Side-chain substitutions in a nanobody directed at a DUF1311 domain-containing protein

The target was a protein containing DUF1311, a domain of unknown function, and the sequence used may represent only one domain of it. The site was a largely helical surface on which aromatic and aliphatic side chains lay among polar and charged ones.

Target sequence: MPSRLPRIFALTTLAALVCFAPSARAGDDCGDITADLRGLTLKYQRIMAEIGDARRQLAYLPKGQEAVLRAVGRFASLSSSARGERERILQLYRDAVTQECWQFEQANLDHTSDAFARATAGEEETLVGTRRVISGLATVVK

Starting nanobody (VHH) sequence: QVQLVESGGGLVQAGGSLRLSCAASGSVSSTNVMGWYRQAPGKQRELVAAIIPGILTWYADSVKGRFTLSRDNAKNTVYLQMNSLKPEDTAVYYCNVIAGNGYWGQGTQVTVSS

A model of the two together, with the target as the first chain:
Amino acid sequence: MPSRLPRIFALTTLAALVCFAPSARAGDDCGDITADLRGLTLKYQRIMAEIGDARRQLAYLPKGQEAVLRAVGRFASLSSSARGERERILQLYRDAVTQECWQFEQANLDHTSDAFARATAGEEETLVGTRRVISGLATVVK
Amino acid sequence: QVQLVESGGGLVQAGGSLRLSCAASGSVSSTNVMGWYRQAPGKQRELVAAIIPGILTWYADSVKGRFTLSRDNAKNTVYLQMNSLKPEDTAVYYCNVIAGNGYWGQGTQVTVSS
């Protein structure tokens, strides 16, 4: 009998027993929630930056109907993506409250929630202002 | 050190309303997650409502639509407006920072009679 099999078996058994301790596992779910919040917040920030870049480029938009229609389509797609990511992030925050994750991940959750709150500040003004510019361009193309 | 003082409890008939207040002092920042817990006799303390500043307010299913949590950052005070109260809402209500280190105030008693 190889002498290493009993040691490997015992370690495997102990790991399996830890996996079936449900109340002790709440903090493990919170690590995954926190990691997902960080990644999705970065993705949301990139989408909002892309909206800002597209808005800055409107000053140089050719005045043709095709160019205006492409700009409208791009902003509609970016706005839909931003709204989708916001909904996913909000659901993860509800999960974090339900799982009582602040007890286990306070520093990380405080950091990611502060970043997300700052990223959403002024979002409505940014999106409304962009729609006004695009609507103005559409009337010129008539 | 955080100091939290609950107030606004009392005796009310079913269907009535109460507004709980939680005055916070010490090292509580405007970015801290705060919530209301309740403990009925013989039961474990449960989270009822929580506010993540600038993001969302969360409610337990048993109180959703009846209770409203708000925060006044200028006063560093959290409020729980409780409407359509039921006898099942009878408990001692505590506010706390969600990641609190186990320090609980006296709470405020809410009693809802039939």
């Amino acid at each position: 009998m190889p002498s290493r099999l009993p040691r490997i078996f015992a370690l495997t058994t102990l790991a399996a027993l830890v996996c079936f301790a449900p109340s002790a596992r709440a903090g493990d779910d919170c690590g995954d929630i926190t990691a997902d919040l960080r990644g999705l917040t970065l993705k949301y920030q990139r989408i909002m930056a892309e909206i800002g870049d597209a808005r800055r480029q409107l000053a140089y938009l050719p005045k043709g109907q095709e160019a205006v229609l492409r700009a409208v389509g791009r902003f509609a797609s970016l706005s839909s993506s931003a709204r989708g990511e916001r909904e996913r992030i909000l659901q993860l925050y509800r999960d974090a409250v339900t799982q009582e994750c602040w007890q286990f991940e306070q520093a990380n959750l405080d950091h990611t929630s502060d970043a997300f709150a700052r990223a959403t500040a002024g979002e409505e003004e940014t999106l409304v202002g962009t729609r006004r510019v695009i609507s103005g361009l559409a009337t010129v193309v008539k | 050190q955080v100091q939290l003082v609950e107030s606004g409890g009392g005796l009310v008939q079913a269907g009535g309303s109460l507004r709980l207040s939680c005055a916070a002092s010490g090292s509580v920042s405007s970015t801290n997650v705060m919530g209301w817990y309740r403990q009925a006799p013989g039961k474990q303390r449960e989270l009822v409502a929580a506010i993540i500043p600038g993001i969302l307010t969360w409610y337990a299913d048993s109180v959703k639509g009846r209770f409203t949590l708000s925060r006044d950052n200028a006063k560093n005070t959290v409020y729980l407006q409780m409407n359509s109260l039921k006898p099942e809402d009878t408990a001692v209500y505590y506010c706390n920072v969600i990641a609190g280190n186990g320090y609980w105030g006296q709470g405020t008693q809410v009693t809802v009679s039939s």

Residues were numbered sequentially along each chain, not by an antibody scheme. All structures and all effects of substitutions were computed predictions, not measurements. Each trial altered the best design so far, called the baseline.

In the starting model, the binder's CDR2 supplied most of the contacts, with I52, I55, L56 and W58 spread over a stretch of the target that included L90, Y93, V97 and F116. The binder's V33 in CDR1 and A99 in CDR3 both rested against the target's W102.

Trial 1 made the substitution I55T in CDR2, where the isoleucine lay against the target's Y93, S113 and F116. The variant scored below the baseline, and its binding mode could not be modelled reliably. Threonine keeps the branched shape but brings a hydroxyl, which probably suited the two aromatic neighbors poorly.

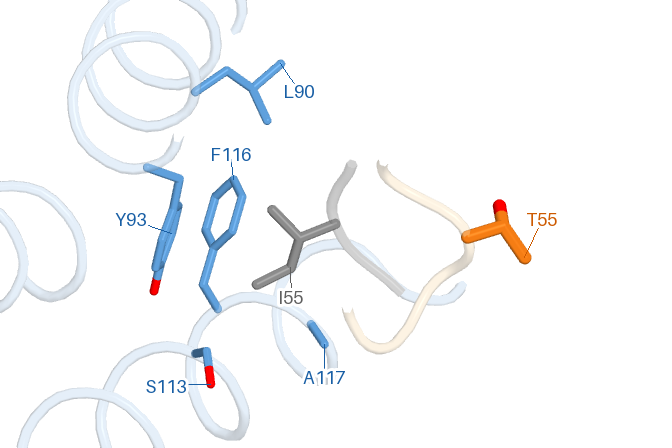
I55T overlaid on the earlier pose near the target's Y93, S113 and F116, with the old side chain gray, the new one orange and target residues blue. The close-ups each come from a single predicted structure, whose polar contacts are dashed; the text follows the consensus of the predictions, so the two can differ.

In trial 2, I55K placed a long, charged side chain at the same contact with Y93, S113 and F116. This was predicted to be damaging, and no dependable complex emerged. A charge would presumably be costly to bury where no acidic partner was in contact.

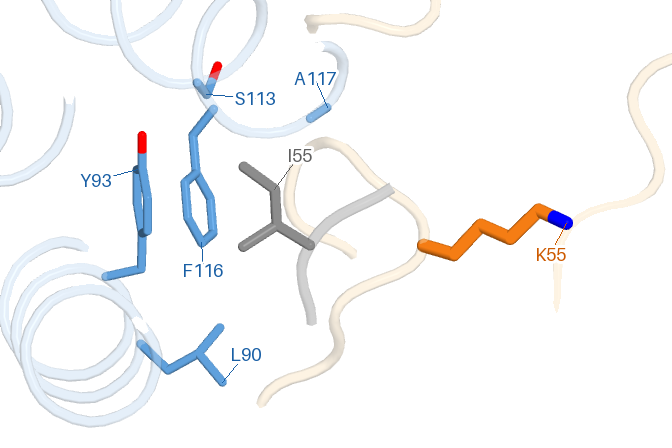
I55K overlaid on the earlier pose, beside the target's Y93, S113 and F116.

Trial 3, I55Y, offered those three target residues an aromatic ring in place of isoleucine. The calculation disfavored it and left the binder's placement uncertain. Aromatic rings often pack well together, but this one may have needed more room than was available.

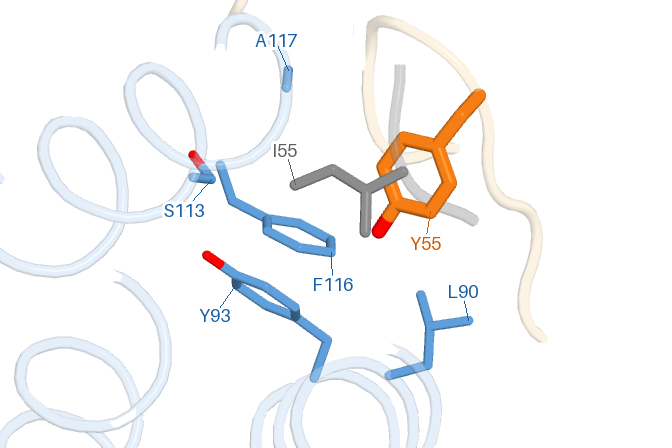
I55Y overlaid on the earlier pose, with the target's Y93, S113 and F116.

Trial 4 introduced I52R, replacing a CDR2 residue that contacted the target's Y93, V97 and W102. The substitution was predicted to be deleterious, with no well-defined pose. Arginine's length and charge were probably a poor match for this hydrophobic cluster.

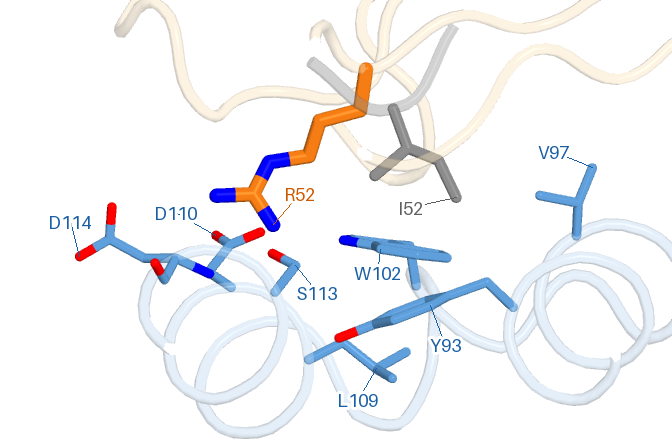
I52R overlaid on the earlier pose, among target residues including Y93, V97, W102 and D110.

With I52F, trial 5 kept the side chain facing Y93, V97 and W102 nonpolar but enlarged it. It scored below the baseline, again without a trustworthy pose. Together with the arginine result, this suggested that the space suited a compact side chain and that hydrophobicity alone was not enough.

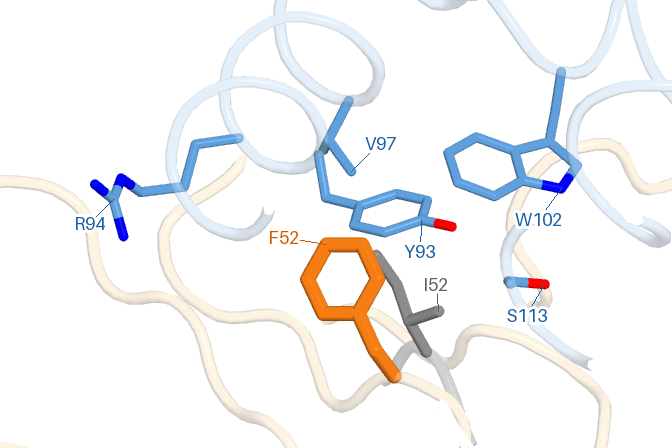
I52F with the target's Y93, V97 and W102.

Trial 6, I55V, removed one carbon from the isoleucine that met the target's Y93, S113 and F116. The variant scored far above the baseline and replaced it. Valine touched the same three residues, so the contacts did not explain the gain. One possibility was that isoleucine had been slightly too large and that valine let the loop settle more comfortably.

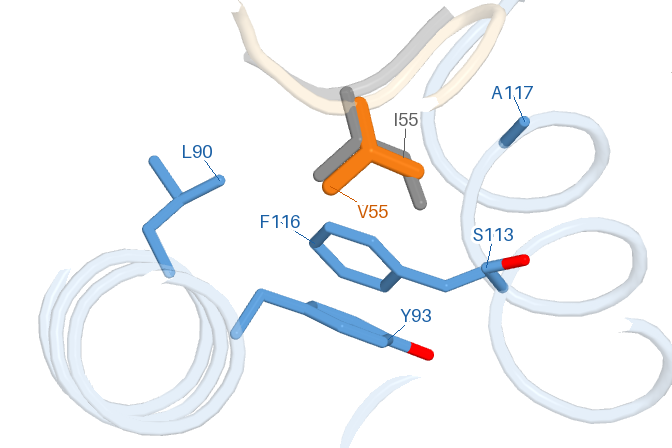
I55V beside the target's Y93, S113 and F116.

In trial 7, V55L exchanged that valine, still against Y93, S113 and F116, for leucine. This was predicted to be highly damaging, and the complex could no longer be modelled with confidence. Leucine is larger and branches farther from the backbone, which supported the idea of a tight space with a preference for shape.

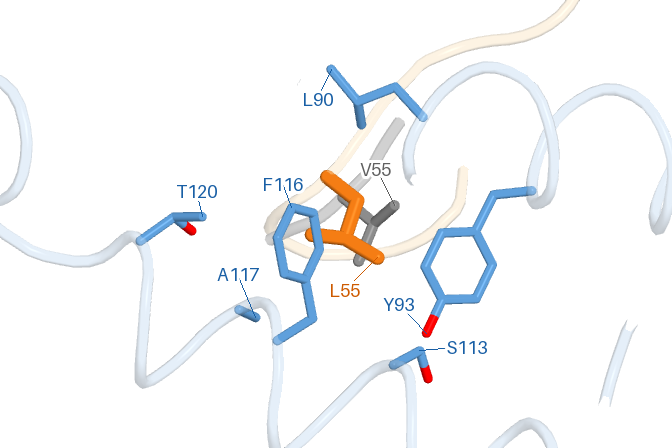
V55L with the target's Y93, S113, F116 and A117.

Trial 8 made G54L at the neighboring CDR2 position, where glycine only grazed the target's A117 and T120. The calculation strongly disfavored it. The leucine did settle against A117, but an added contact was evidently no guarantee of improvement. The loop may have depended on backbone angles accessible to glycine, or the extra bulk may have hindered its approach.

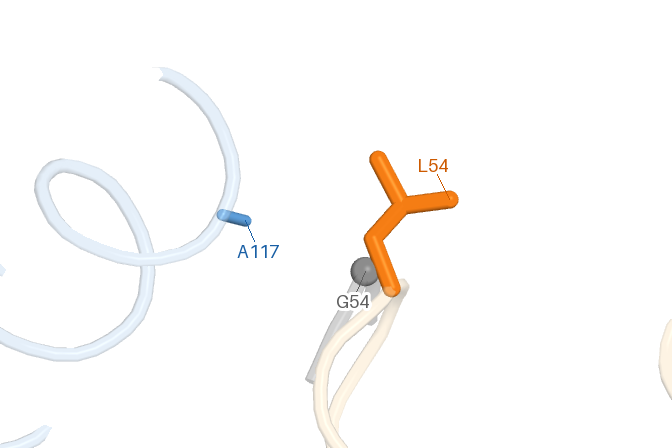
G54L next to the target's A117.

Trial 9 introduced I98Y in CDR3, where the isoleucine rested on the target's W102. The change was predicted to be beneficial and was carried forward. Tyrosine kept W102, reached the target's Q103 and Q106, and formed a backbone hydrogen bond with Q106. Elsewhere, the binder's framework Y37 gained a hydrogen bond to the target's E100, while the binder's W58 lost its hydrogen bond to the target's T98 and the binder's A99 lost contact with Q106. The broad ring probably covered this partly polar surface better, although the accompanying rearrangement may also have contributed.

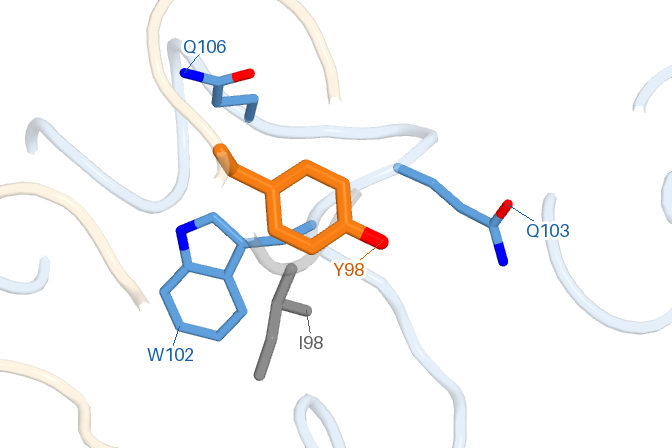
I98Y with the target's W102, Q103 and Q106, the old binder overlaid on the new pose.

In trial 10, V33D put a carboxylate in place of the CDR1 valine that leaned on the target's W102. The variant scored far below the baseline and yielded no reliable pose. Aspartate probably gave up a nonpolar contact and paid to shed water beside the indole ring, and the target's nearby D110 may have repelled it.

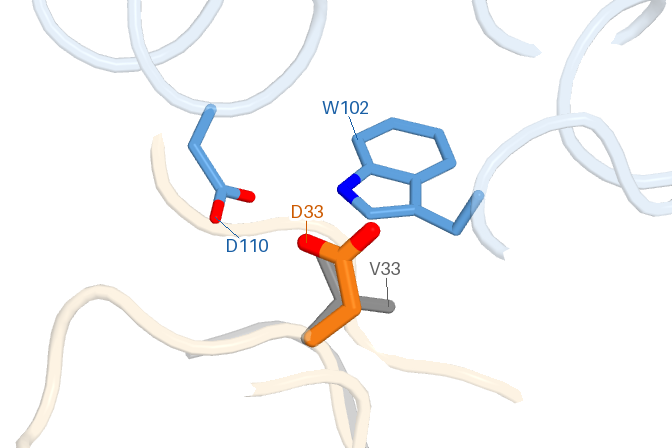
V33D overlaid on the earlier pose, near the target's W102 and D110.

Trial 11, Y98V, shortened the binder residue that spanned the target's W102, Q103 and Q106. It was predicted to be strongly deleterious. Valine made only marginal contact with W102, and the bond between the binder's Y37 and the target's E100 disappeared. The binder's W58 traded packing for its former hydrogen bond to the target's T98, and the binder's A99 met Q106 again. This partial reversal of trial 9 suggested that position 98 needed reach, which tyrosine supplied better than isoleucine or valine.

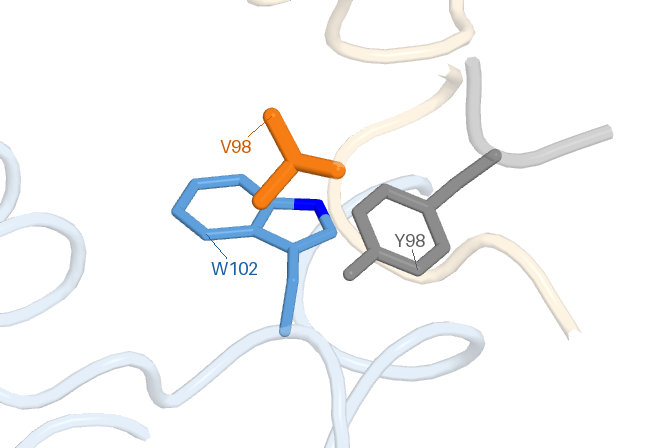
Y98V beside the target's W102, the old binder overlaid on the new pose.

Trial 12 made N101G in CDR3, removing a side chain that just brushed the target's Q106. The effect was predicted to be neutral, and the baseline was retained. The glycine formed a backbone hydrogen bond with Q106, but neither this nor the lost side chain appeared to matter much.

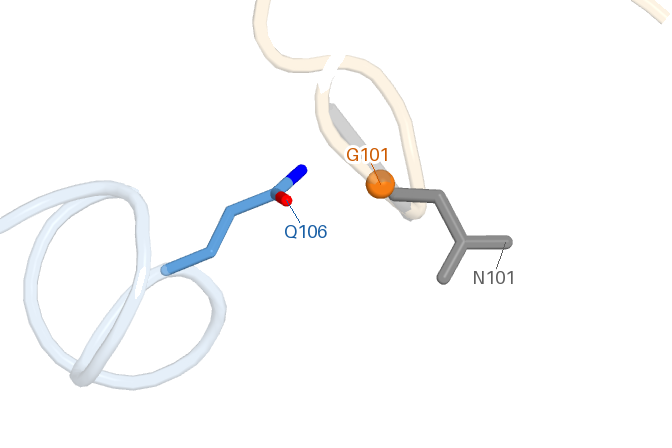
N101G near the target's Q106.

In trial 13, G102P stiffened CDR3 at a binder position with no persistent target contact. The substitution was predicted to be tolerated, though without a gain, so it was not kept. Proline also stayed clear of the target, and the loop apparently accommodated the restriction.

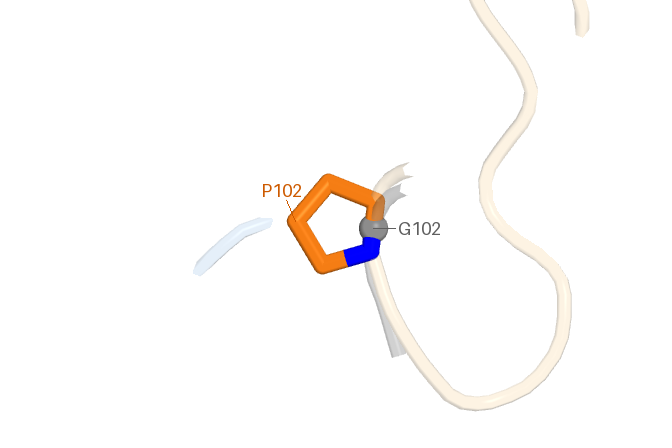
G102P, with no target residue close enough to be drawn.

Trial 14, V55T, replaced a methyl with a hydroxyl on the valine lying against the target's Y93, S113 and F116. The variant scored far below the baseline. Unlike in trial 1, threonine could be placed: it contacted Y93 and F116 and hydrogen-bonded to the backbone of S113. The binder's L56 gained contact with the target's R94, while its Y37 lost the bond to E100. Because valine and threonine are nearly the same size, polarity was the likely cause, with the new hydrogen bond failing to repay the burial of a hydroxyl.

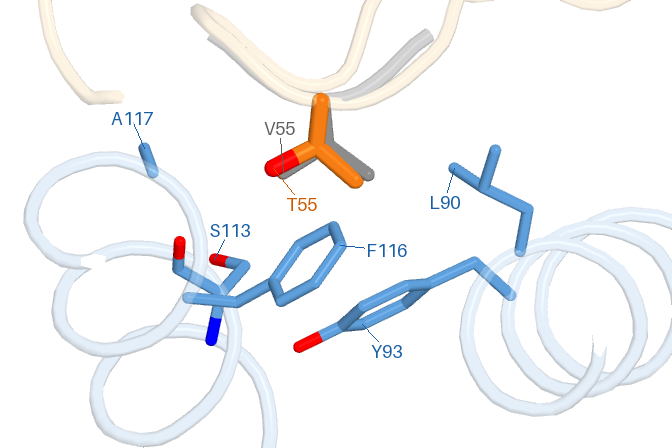
V55T with the target's Y93, S113 and F116.

Trial 15 introduced P53F in CDR2, where proline lightly touched the target's A117. The calculation disfavored this by a wide margin and found no convincing pose. Proline may have held the loop in a shape that presented its hydrophobic neighbors, or the ring may simply have been too bulky.

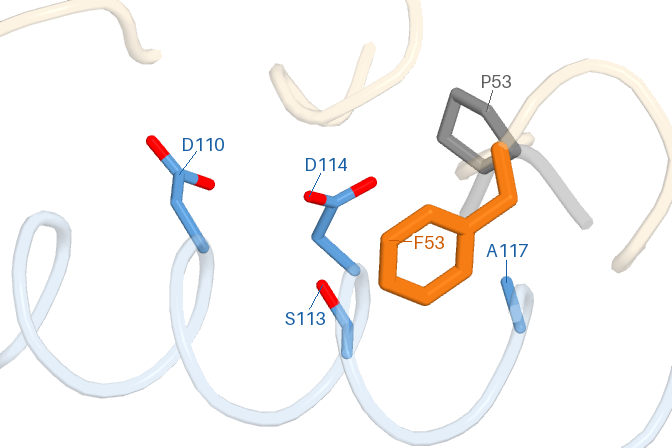
P53F overlaid on the earlier pose, near the target's D110, S113, D114 and A117.

In trial 16, T57I altered a CDR2 residue that had no lasting contact with the target. The variant scored about level with the baseline and was not adopted. Isoleucine likewise made no steady contact, probably because this position pointed away from the surface engaged by the binder's L56 and W58.

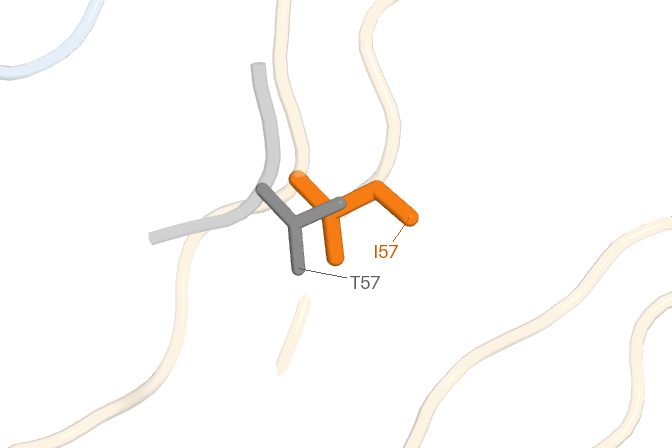
T57I, with no target residue near enough to be shown.

Trial 17 made T31K in CDR1, where threonine barely reached the target's D114. This was predicted to be advantageous and became the baseline. Lysine lay against D114 and formed a salt bridge with it, although its charge also came close to the target's R118. The attraction presumably outweighed that repulsion at this polar edge of the site.

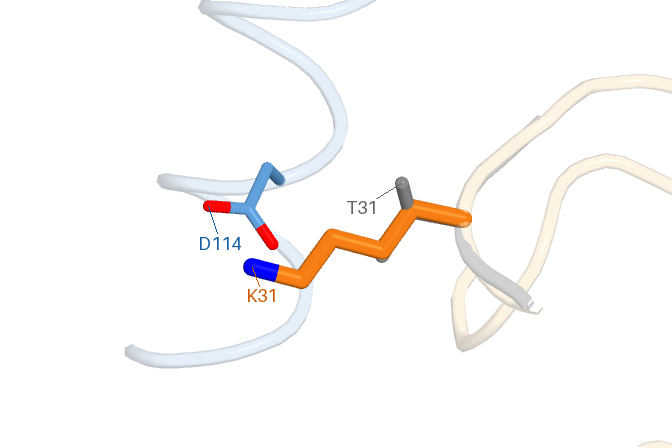
T31K beside the target's D114.

The best design overall therefore carried T31K, I55V and I98Y. It scored far above the starting nanobody, and its interface was predicted with confidence. Framework residues also took part in this model, with the binder's Y37 and R45 engaging the target's E100 through a hydrogen bond and a salt bridge, and its L47 resting on the target's V97.

Final sequence: QVQLVESGGGLVQAGGSLRLSCAASGSVSSKNVMGWYRQAPGKQRELVAAIIPGVLTWYADSVKGRFTLSRDNAKNTVYLQMNSLKPEDTAVYYCNVYAGNGYWGQGTQVTVSS

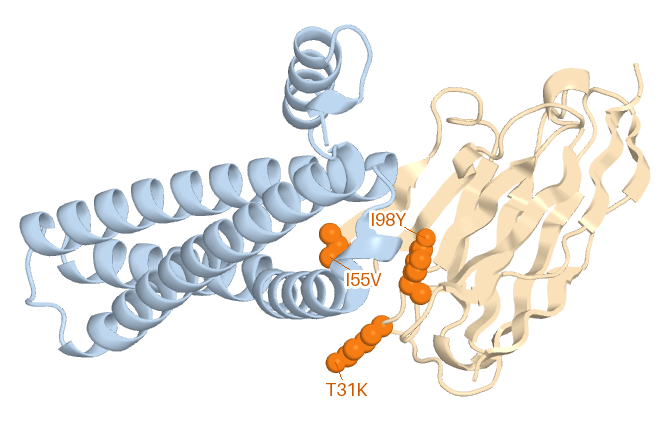
The whole final complex, with the target pale blue, the binder pale orange and the side chains that differ from the start as orange spheres.

For this target, the predictions favored a closely fitted hydrophobic core with polar contacts around it. At binder position 55, against the target's Y93, S113 and F116, they preferred the small, nonpolar, beta-branched valine to every larger or more polar residue tried. They favored keeping compact hydrophobic residues at binder positions 52, against Y93, V97 and W102, and 33, against W102. The binder's L56 and W58 completed this surface but were never varied. Farther out, the calculations favored a large aromatic residue at binder position 98, spanning the target's W102, Q103 and Q106, and a long, positively charged one at position 31, pairing with D114. Binder positions 57, 101 and 102 were indifferent to the one change tried at each. The predictions argued against placing charges or hydroxyls in the core, enlarging its side chains, shrinking position 98, or replacing the binder's P53 and G54 with bulky residues.